The target is SdhE from Pseudomonadota, an assembly factor that helps attach FAD to succinate dehydrogenase.

Target sequence: MSDTDPSPDIEILRKRLRYQSWHRGRRETDLMLGRFANHHLADFDAGQLRRYAALLEQNDADLFDWVSGKNELPENLESDVMTLLLNFKFHEITS

Starting binder, a 93-residue minibinder: SRYNRIFRELRREAVKLLGEFKNPDQRRIVEILIKIIDRLINAKNVESEVKLSLSRLALVEHMVKGSELFAETVELIRKIMRKLEKILKKLQQ

This is the structural model for those sequences.
Amino acid sequence: MSDTDPSPDIEILRKRLRYQSWHRGRRETDLMLGRFANHHLADFDAGQLRRYAALLEQNDADLFDWVSGKNELPENLESDVMTLLLNFKFHEITS
Amino acid sequence: SRYNRIFRELRREAVKLLGEFKNPDQRRIVEILIKIIDRLINAKNVESEVKLSLSRLALVEHMVKGSELFAETVELIRKIMRKLEKILKKLQQ
Repeated sequence: MSDTDPSPDIEILRKRLRYQSWHRGRRETDLMLGRFANHHLADFDAGQLRRYAALLEQNDADLFDWVSGKNELPENLESDVMTLLLNFKFHEITS
Repeated sequence: SRYNRIFRELRREAVKLLGEFKNPDQRRIVEILIKIIDRLINAKNVESEVKLSLSRLALVEHMVKGSELFAETVELIRKIMRKLEKILKKLQQ
């Protein structure tokens, strides 16, 4: 059964991932992932949170080469969450 | 490294642009560029830092491209990337 009724463990994971997104250790990384997390994580179900956690385990340089289009995304990282990240617009910075 | 003259020239351009900007978001992005350049100046392994810096700059460009507010900053980012690409090609000869 999917997690249609979020548990406290899911909310702990959501808060942890939001924190991790803002604390990658580089200003540009924190800004990109932190704003993505602020925009999307509230709406993620448990499966999406797990897939996002897996993305945060990647090397930041590799992740950003994929986001910028510099490198082709490995097929094992293809997911709905990765698609959201690749298409995330930073209009909040510009506006 | 032997490329520090180029990096310091790029840094001077970023500092000049920072001094022209009052908007906090414009200033924040240029400050990120300055820190990337400072890592290049202080790099122990210049080839590794150039590769990393190109990835970081591509991300910053992606974040702000298409915005009139960041047009000058995008131009500077692309100039830095072109210089770093030439350096990387030379290092890999």

The target site comprises helical residues R27, E28, T29, L31, M32, R35, F64, D65, V67, S68, L86, F90 and H91, with loop residues R26 and K70. No binder was made or assayed, and all structures and binding effects are computed. Each mutant is built on and compared with the baseline, the best design so far. Mutated positions are the binder's.

R to E at position 28, in helix 2, is predicted to outperform the starting design and becomes the baseline. Where there was no reliable pose, binder E28 now forms salt bridges with target R27 and R35 and packs against target L31. The reversal probably turns repulsion from these arginines into attraction.

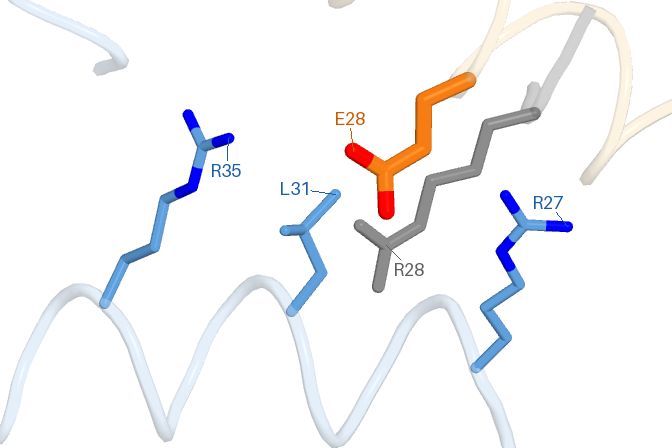
R to E at position 28 beside target R27, L31 and R35, with the old side chain gray, the new one orange and target residues blue. The close-ups each come from a single predicted structure, whose polar contacts are dashed; a bond that most other predictions lack is treated as absent in the text.

With L to E at position 52, in helix 3, predicted binding is about the same. The leucine grazes target R26, whereas the glutamate forms a salt bridge with it, evidently to little benefit. L52 stays.

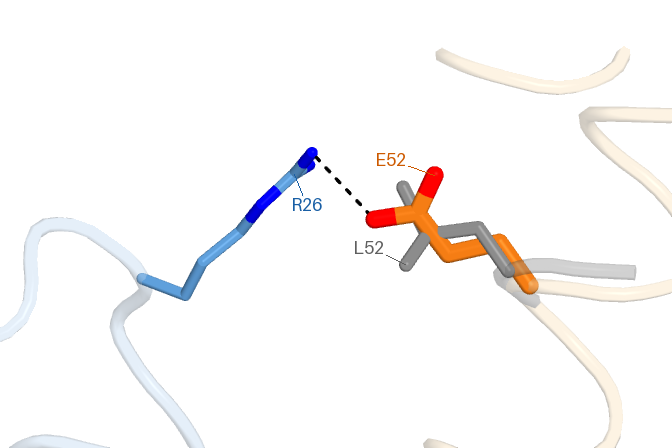
L to E at position 52, with target R26.

Given G to K at position 19, F to K at 21 and K to R at 44, the model expects improved binding, and all three are carried forward. These helix 1 and loop positions make no persistent target contact before or after. Elsewhere, binder E31 gains packing on target R27 and binder S67 on target H91, while binder H62 loses a hydrogen bond to the target V67 backbone. The benefit may be indirect and cannot be assigned to one mutation.

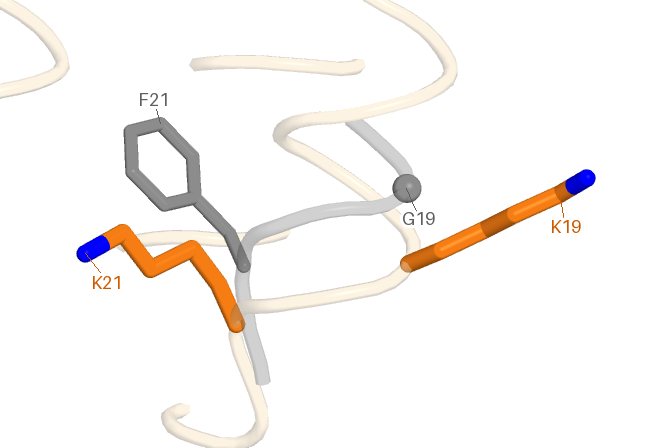
G to K at position 19 and F to K at 21, with no target residue near enough to draw.

After I to Q at position 32, R to H at 56 and H to E at 62, predicted binding falls sharply, and no dependable pose remains. In the baseline, binder I32 packs against target R27 and E28, R56 pairs with target E28, and H62 rests on target V67 and hydrogen-bonds to the target L86 backbone. Any of these losses could matter.

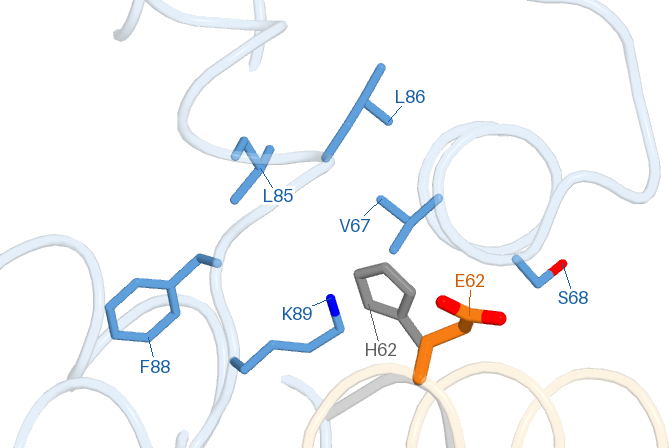
H to E at position 62, overlaid on the earlier pose, near target V67, S68, L86 and F88.

L to E at position 52, now on the updated baseline, gives an inferior predicted binder. The leucine has no lasting contact here, and the glutamate only brushes target R26. Binder R56 gains packing on target F64, but binder E31 loses its packing on target R27. The same mutation can thus behave differently in another background.

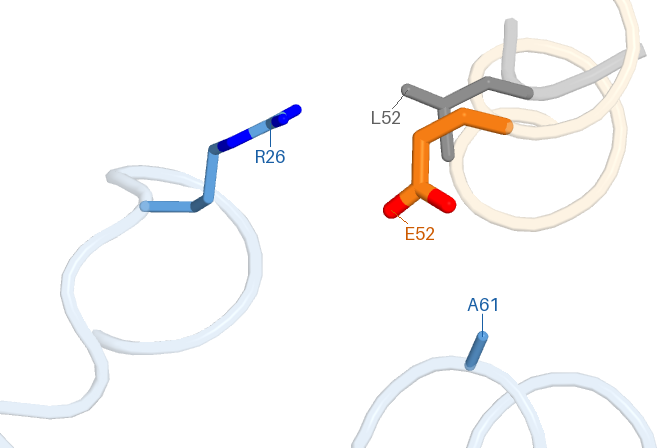
L to E at position 52, with target R26 and A61.

The mutant with H to D at position 62 is predicted to perform far worse and has no reliable pose. The histidine's contacts with target V67 and L86 are given up. A short, charged carboxylate probably suits neither the valine's nonpolar surface nor nearby backbone carbonyls.

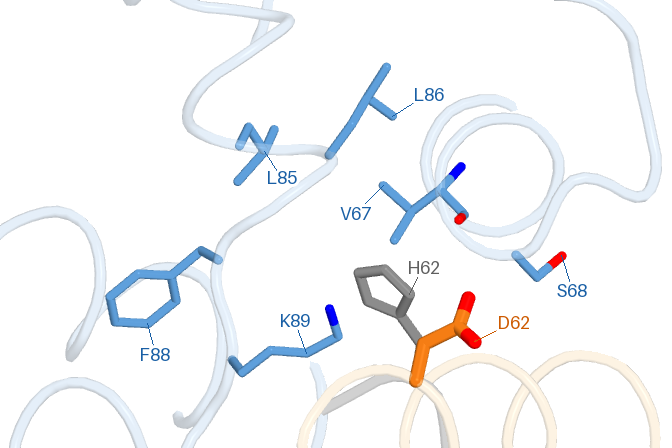
H to D at position 62, overlaid on the earlier pose, near target V67, S68, L86 and F88.

With F to L at position 70, in a loop, modelled binding is worse. The phenylalanine packs against target F90 and H91, while leucine only skims F90. A broad ring seems to cover this aromatic patch better.

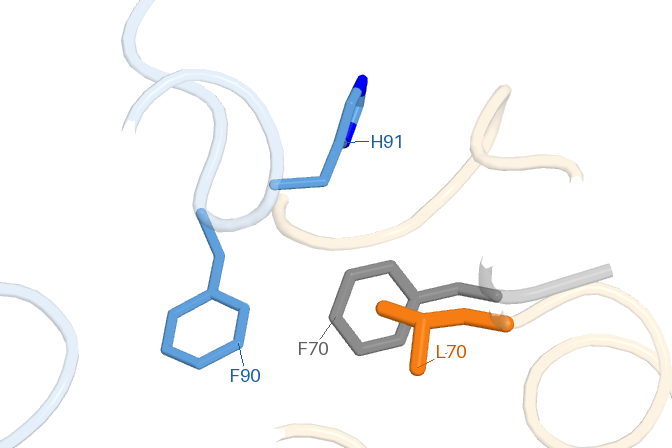
F to L at position 70, with target F90 and H91.

Given E to P at position 31, R to K at 56 and S to D at 67, expected binding is greatly diminished, with no settled pose. The mutations replace residues that meet target R27, E28 and H91, respectively. Lysine keeps the charge at 56, and proline may distort helix 2, but their effects are not separated.

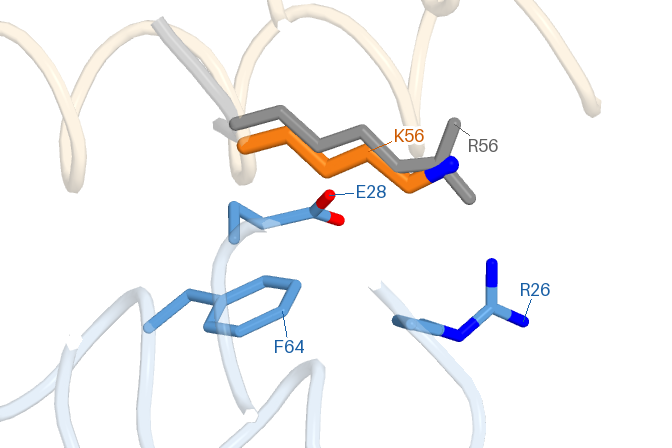
R to K at position 56, with target R26, E28 and F64.

After E to P at position 28, predicted binding declines. Proline keeps none of the glutamate's contacts with target R27, R35 and L31. Binder D25 and F70 also lose packing on target F90, and binder E31 on target R27. Both the missing charge and helix strain may contribute.

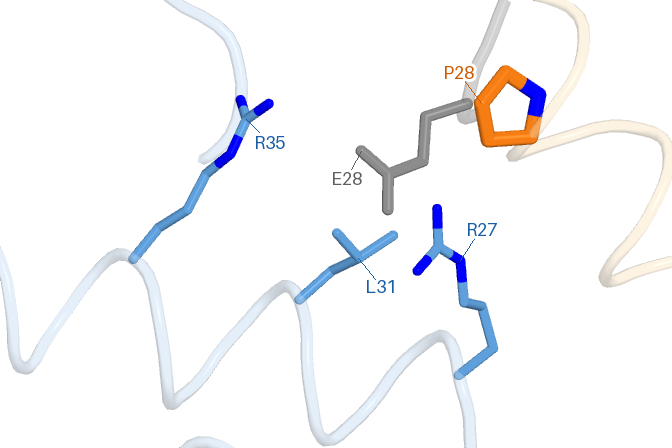
E to P at position 28, with target R27, L31 and R35.

Combining E to R at position 28, R to S at 56 and V to K at 60 makes a far inferior predicted binder that lacks a reliable pose. Arginine again faces target R27 and R35, serine cannot form a salt bridge with target E28, and lysine replaces a valine that lightly touches that glutamate. Repulsion at 28 would fit the starting design's behavior, though it is not isolated here.

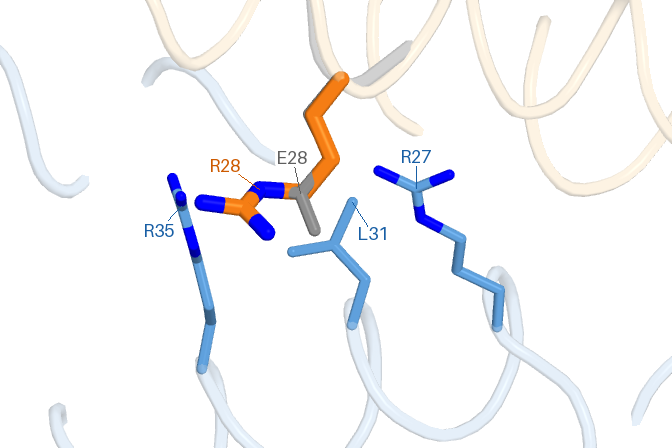
E to R at position 28, overlaid on the earlier pose, with target R27, L31 and R35.

The mutant with K to E at position 35, in helix 2, is predicted to perform far better and becomes the baseline. The lysine has no stable contact, and the glutamate only grazes target R27. Binder E31 even loses packing on target R27, and binder M63 a backbone hydrogen bond with target F90. Contacts do not explain the gain, which may reflect longer-range attraction to the target's arginines.

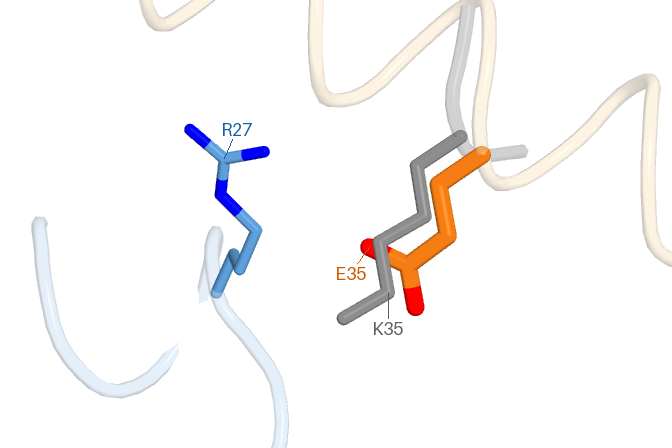
K to E at position 35, with target R27.

With L to W at position 52, modelled binding is much worse. The leucine's faint contact with target R26 gives way to packing on target A61. Binder E28 and E35 gain salt bridges and L59 reaches target V67, but V60 loses its packing on target E28. The bulky ring may shift the helix, although the contacts give no clear cause.

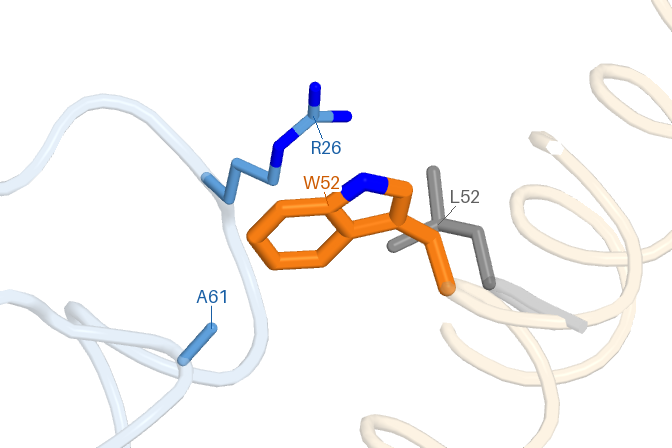
L to W at position 52, with target R26 and A61.

Given L to G at position 59, in helix 3, expected binding is greatly diminished. Leucine packs against target M32 and F64, whereas glycine scarcely reaches target F64 and S68. Binder S55 also loses its hydrogen bond to target K70. New polar contacts from binder E35 and M63 apparently cannot offset an emptied hydrophobic site and a more flexible helix.

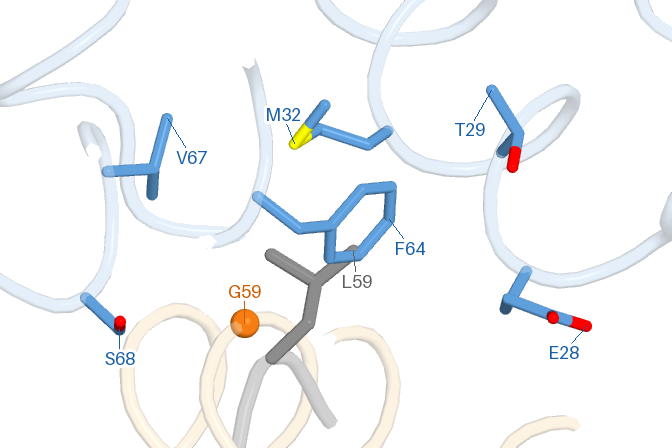
L to G at position 59, with target M32, F64, V67 and S68.

After E to D at position 35, predicted binding barely moves, and E35 is retained. The shorter side chain loses the light contact with target R27, suggesting that charge matters more here than touch.

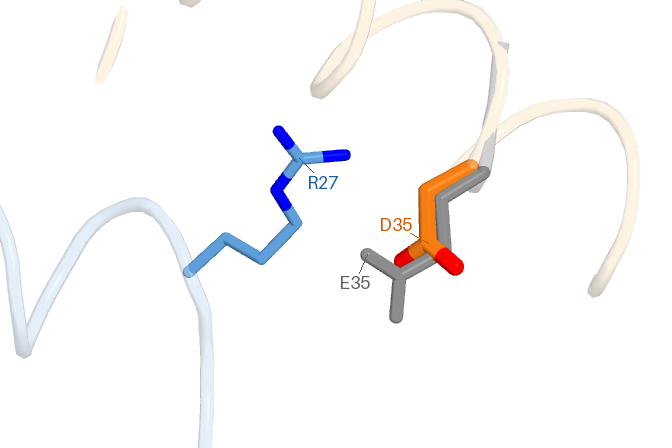
E to D at position 35, with target R27.

Together, E to A at position 28, R to P at 56 and F to R at 70 make a far inferior predicted binder with no dependable pose. They remove the salt bridges to target R27 and E28 and the ring against target F90 and H91, and put proline into helix 3. Each could contribute.

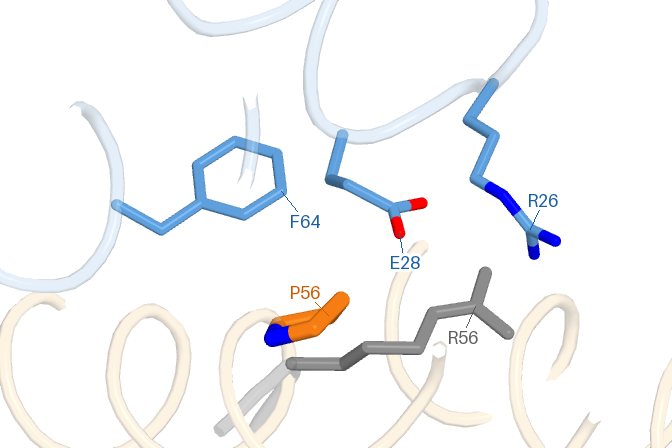
R to P at position 56, with target R26, E28 and F64.

The mutant with V to L at position 64, in helix 3, is predicted to perform on par with the baseline, which keeps V64. Both side chains pack on target F90, so either aliphatic residue seems adequate. Binder M63 trades packing on target L31 for a backbone hydrogen bond with target F90.

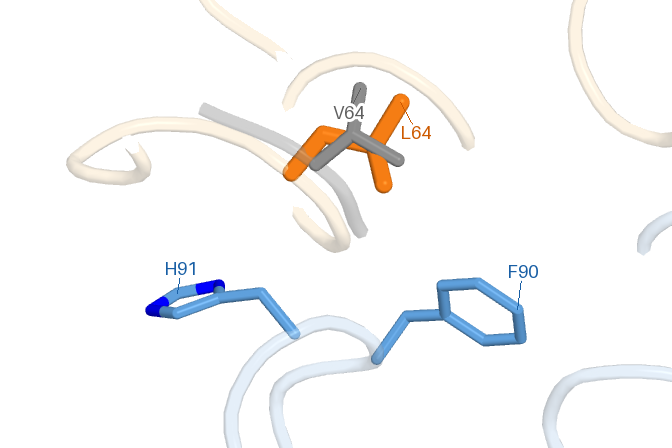
V to L at position 64, with target F90 and H91.

With A to E at position 58, V to I at 60 and H to D at 62, modelled binding is much worse. Position 58 exchanges a glancing contact with target S68 for one with K70, and binder S55 loses its hydrogen bond to that lysine. Position 60 still packs on target E28, while D62 keeps target S68 but loses V67. The aspartate is a likely contributor, given its earlier effect alone.

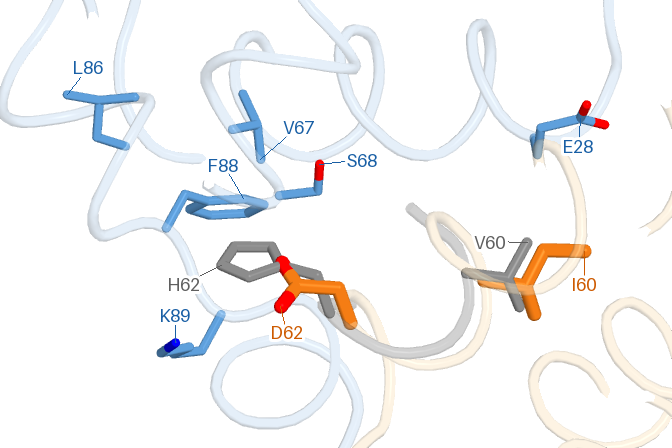
H to D at position 62 and V to I at 60, with target E28, V67 and S68.

Given E to Y at position 28, M to I at 63 and K to L at 65, expected binding is greatly diminished. Tyrosine packs on target R27 and L31 and hydrogen-bonds to the R27 backbone, but forfeits the salt bridge. Isoleucine keeps target L31 and F90 yet loses M32 and a hydrogen bond to H91. Position 65 still only brushes target H91, and binder V64 loses packing on target F90. No single cause can be assigned.

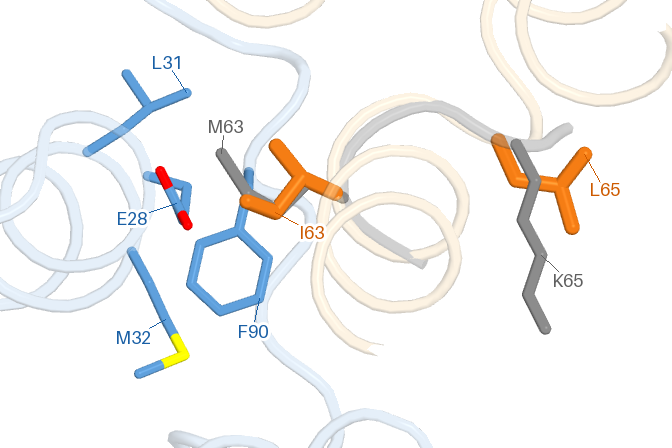
M to I at position 63 and K to L at 65, with target E28, L31, M32 and F90.

The best design carries G to K at position 19, F to K at 21, R to E at 28, K to E at 35 and K to R at 44. It has a confidently modelled interface and is predicted to bind far better than the start.

Final sequence: SRYNRIFRELRREAVKLLKEKKNPDQREIVEILIEIIDRLINARNVESEVKLSLSRLALVEHMVKGSELFAETVELIRKIMRKLEKILKKLQQ

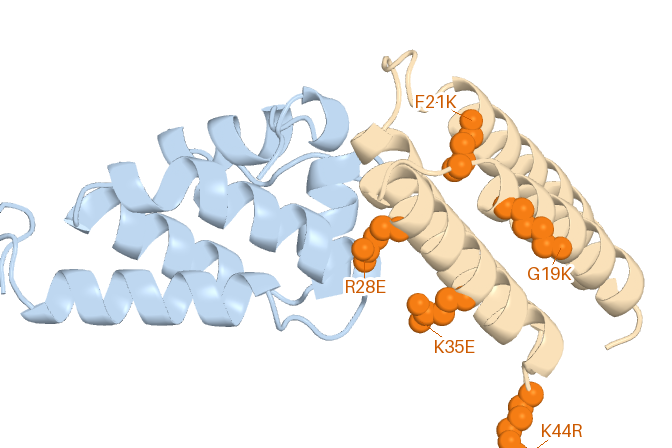
The final complex, with the target pale blue, the binder pale orange and side chains that differ from the start as orange spheres.

The predictions favor an acidic helix 2 facing target R27 and R35: glutamate at binder position 28 and either acid at 35, alongside the salt bridges of D25 and E31. On helix 3, they favor leucine at 59 against target M32 and F64, histidine at 62 against target V67 and S68, and valine or leucine at 64 against target F90. Phenylalanine at 70 suits target F90 and H91. Binder I32 and R56 at target E28, and M63 across target L31, M32 and F90, also look worth keeping, though each is changed only in combination.

The predictions disfavor a basic residue at 28 or 35, proline at 28, glycine at 59, aspartate at 62 and leucine at 70. At 52, neither glutamate nor tryptophan improves on leucine, so an added contact need not mean better predicted binding.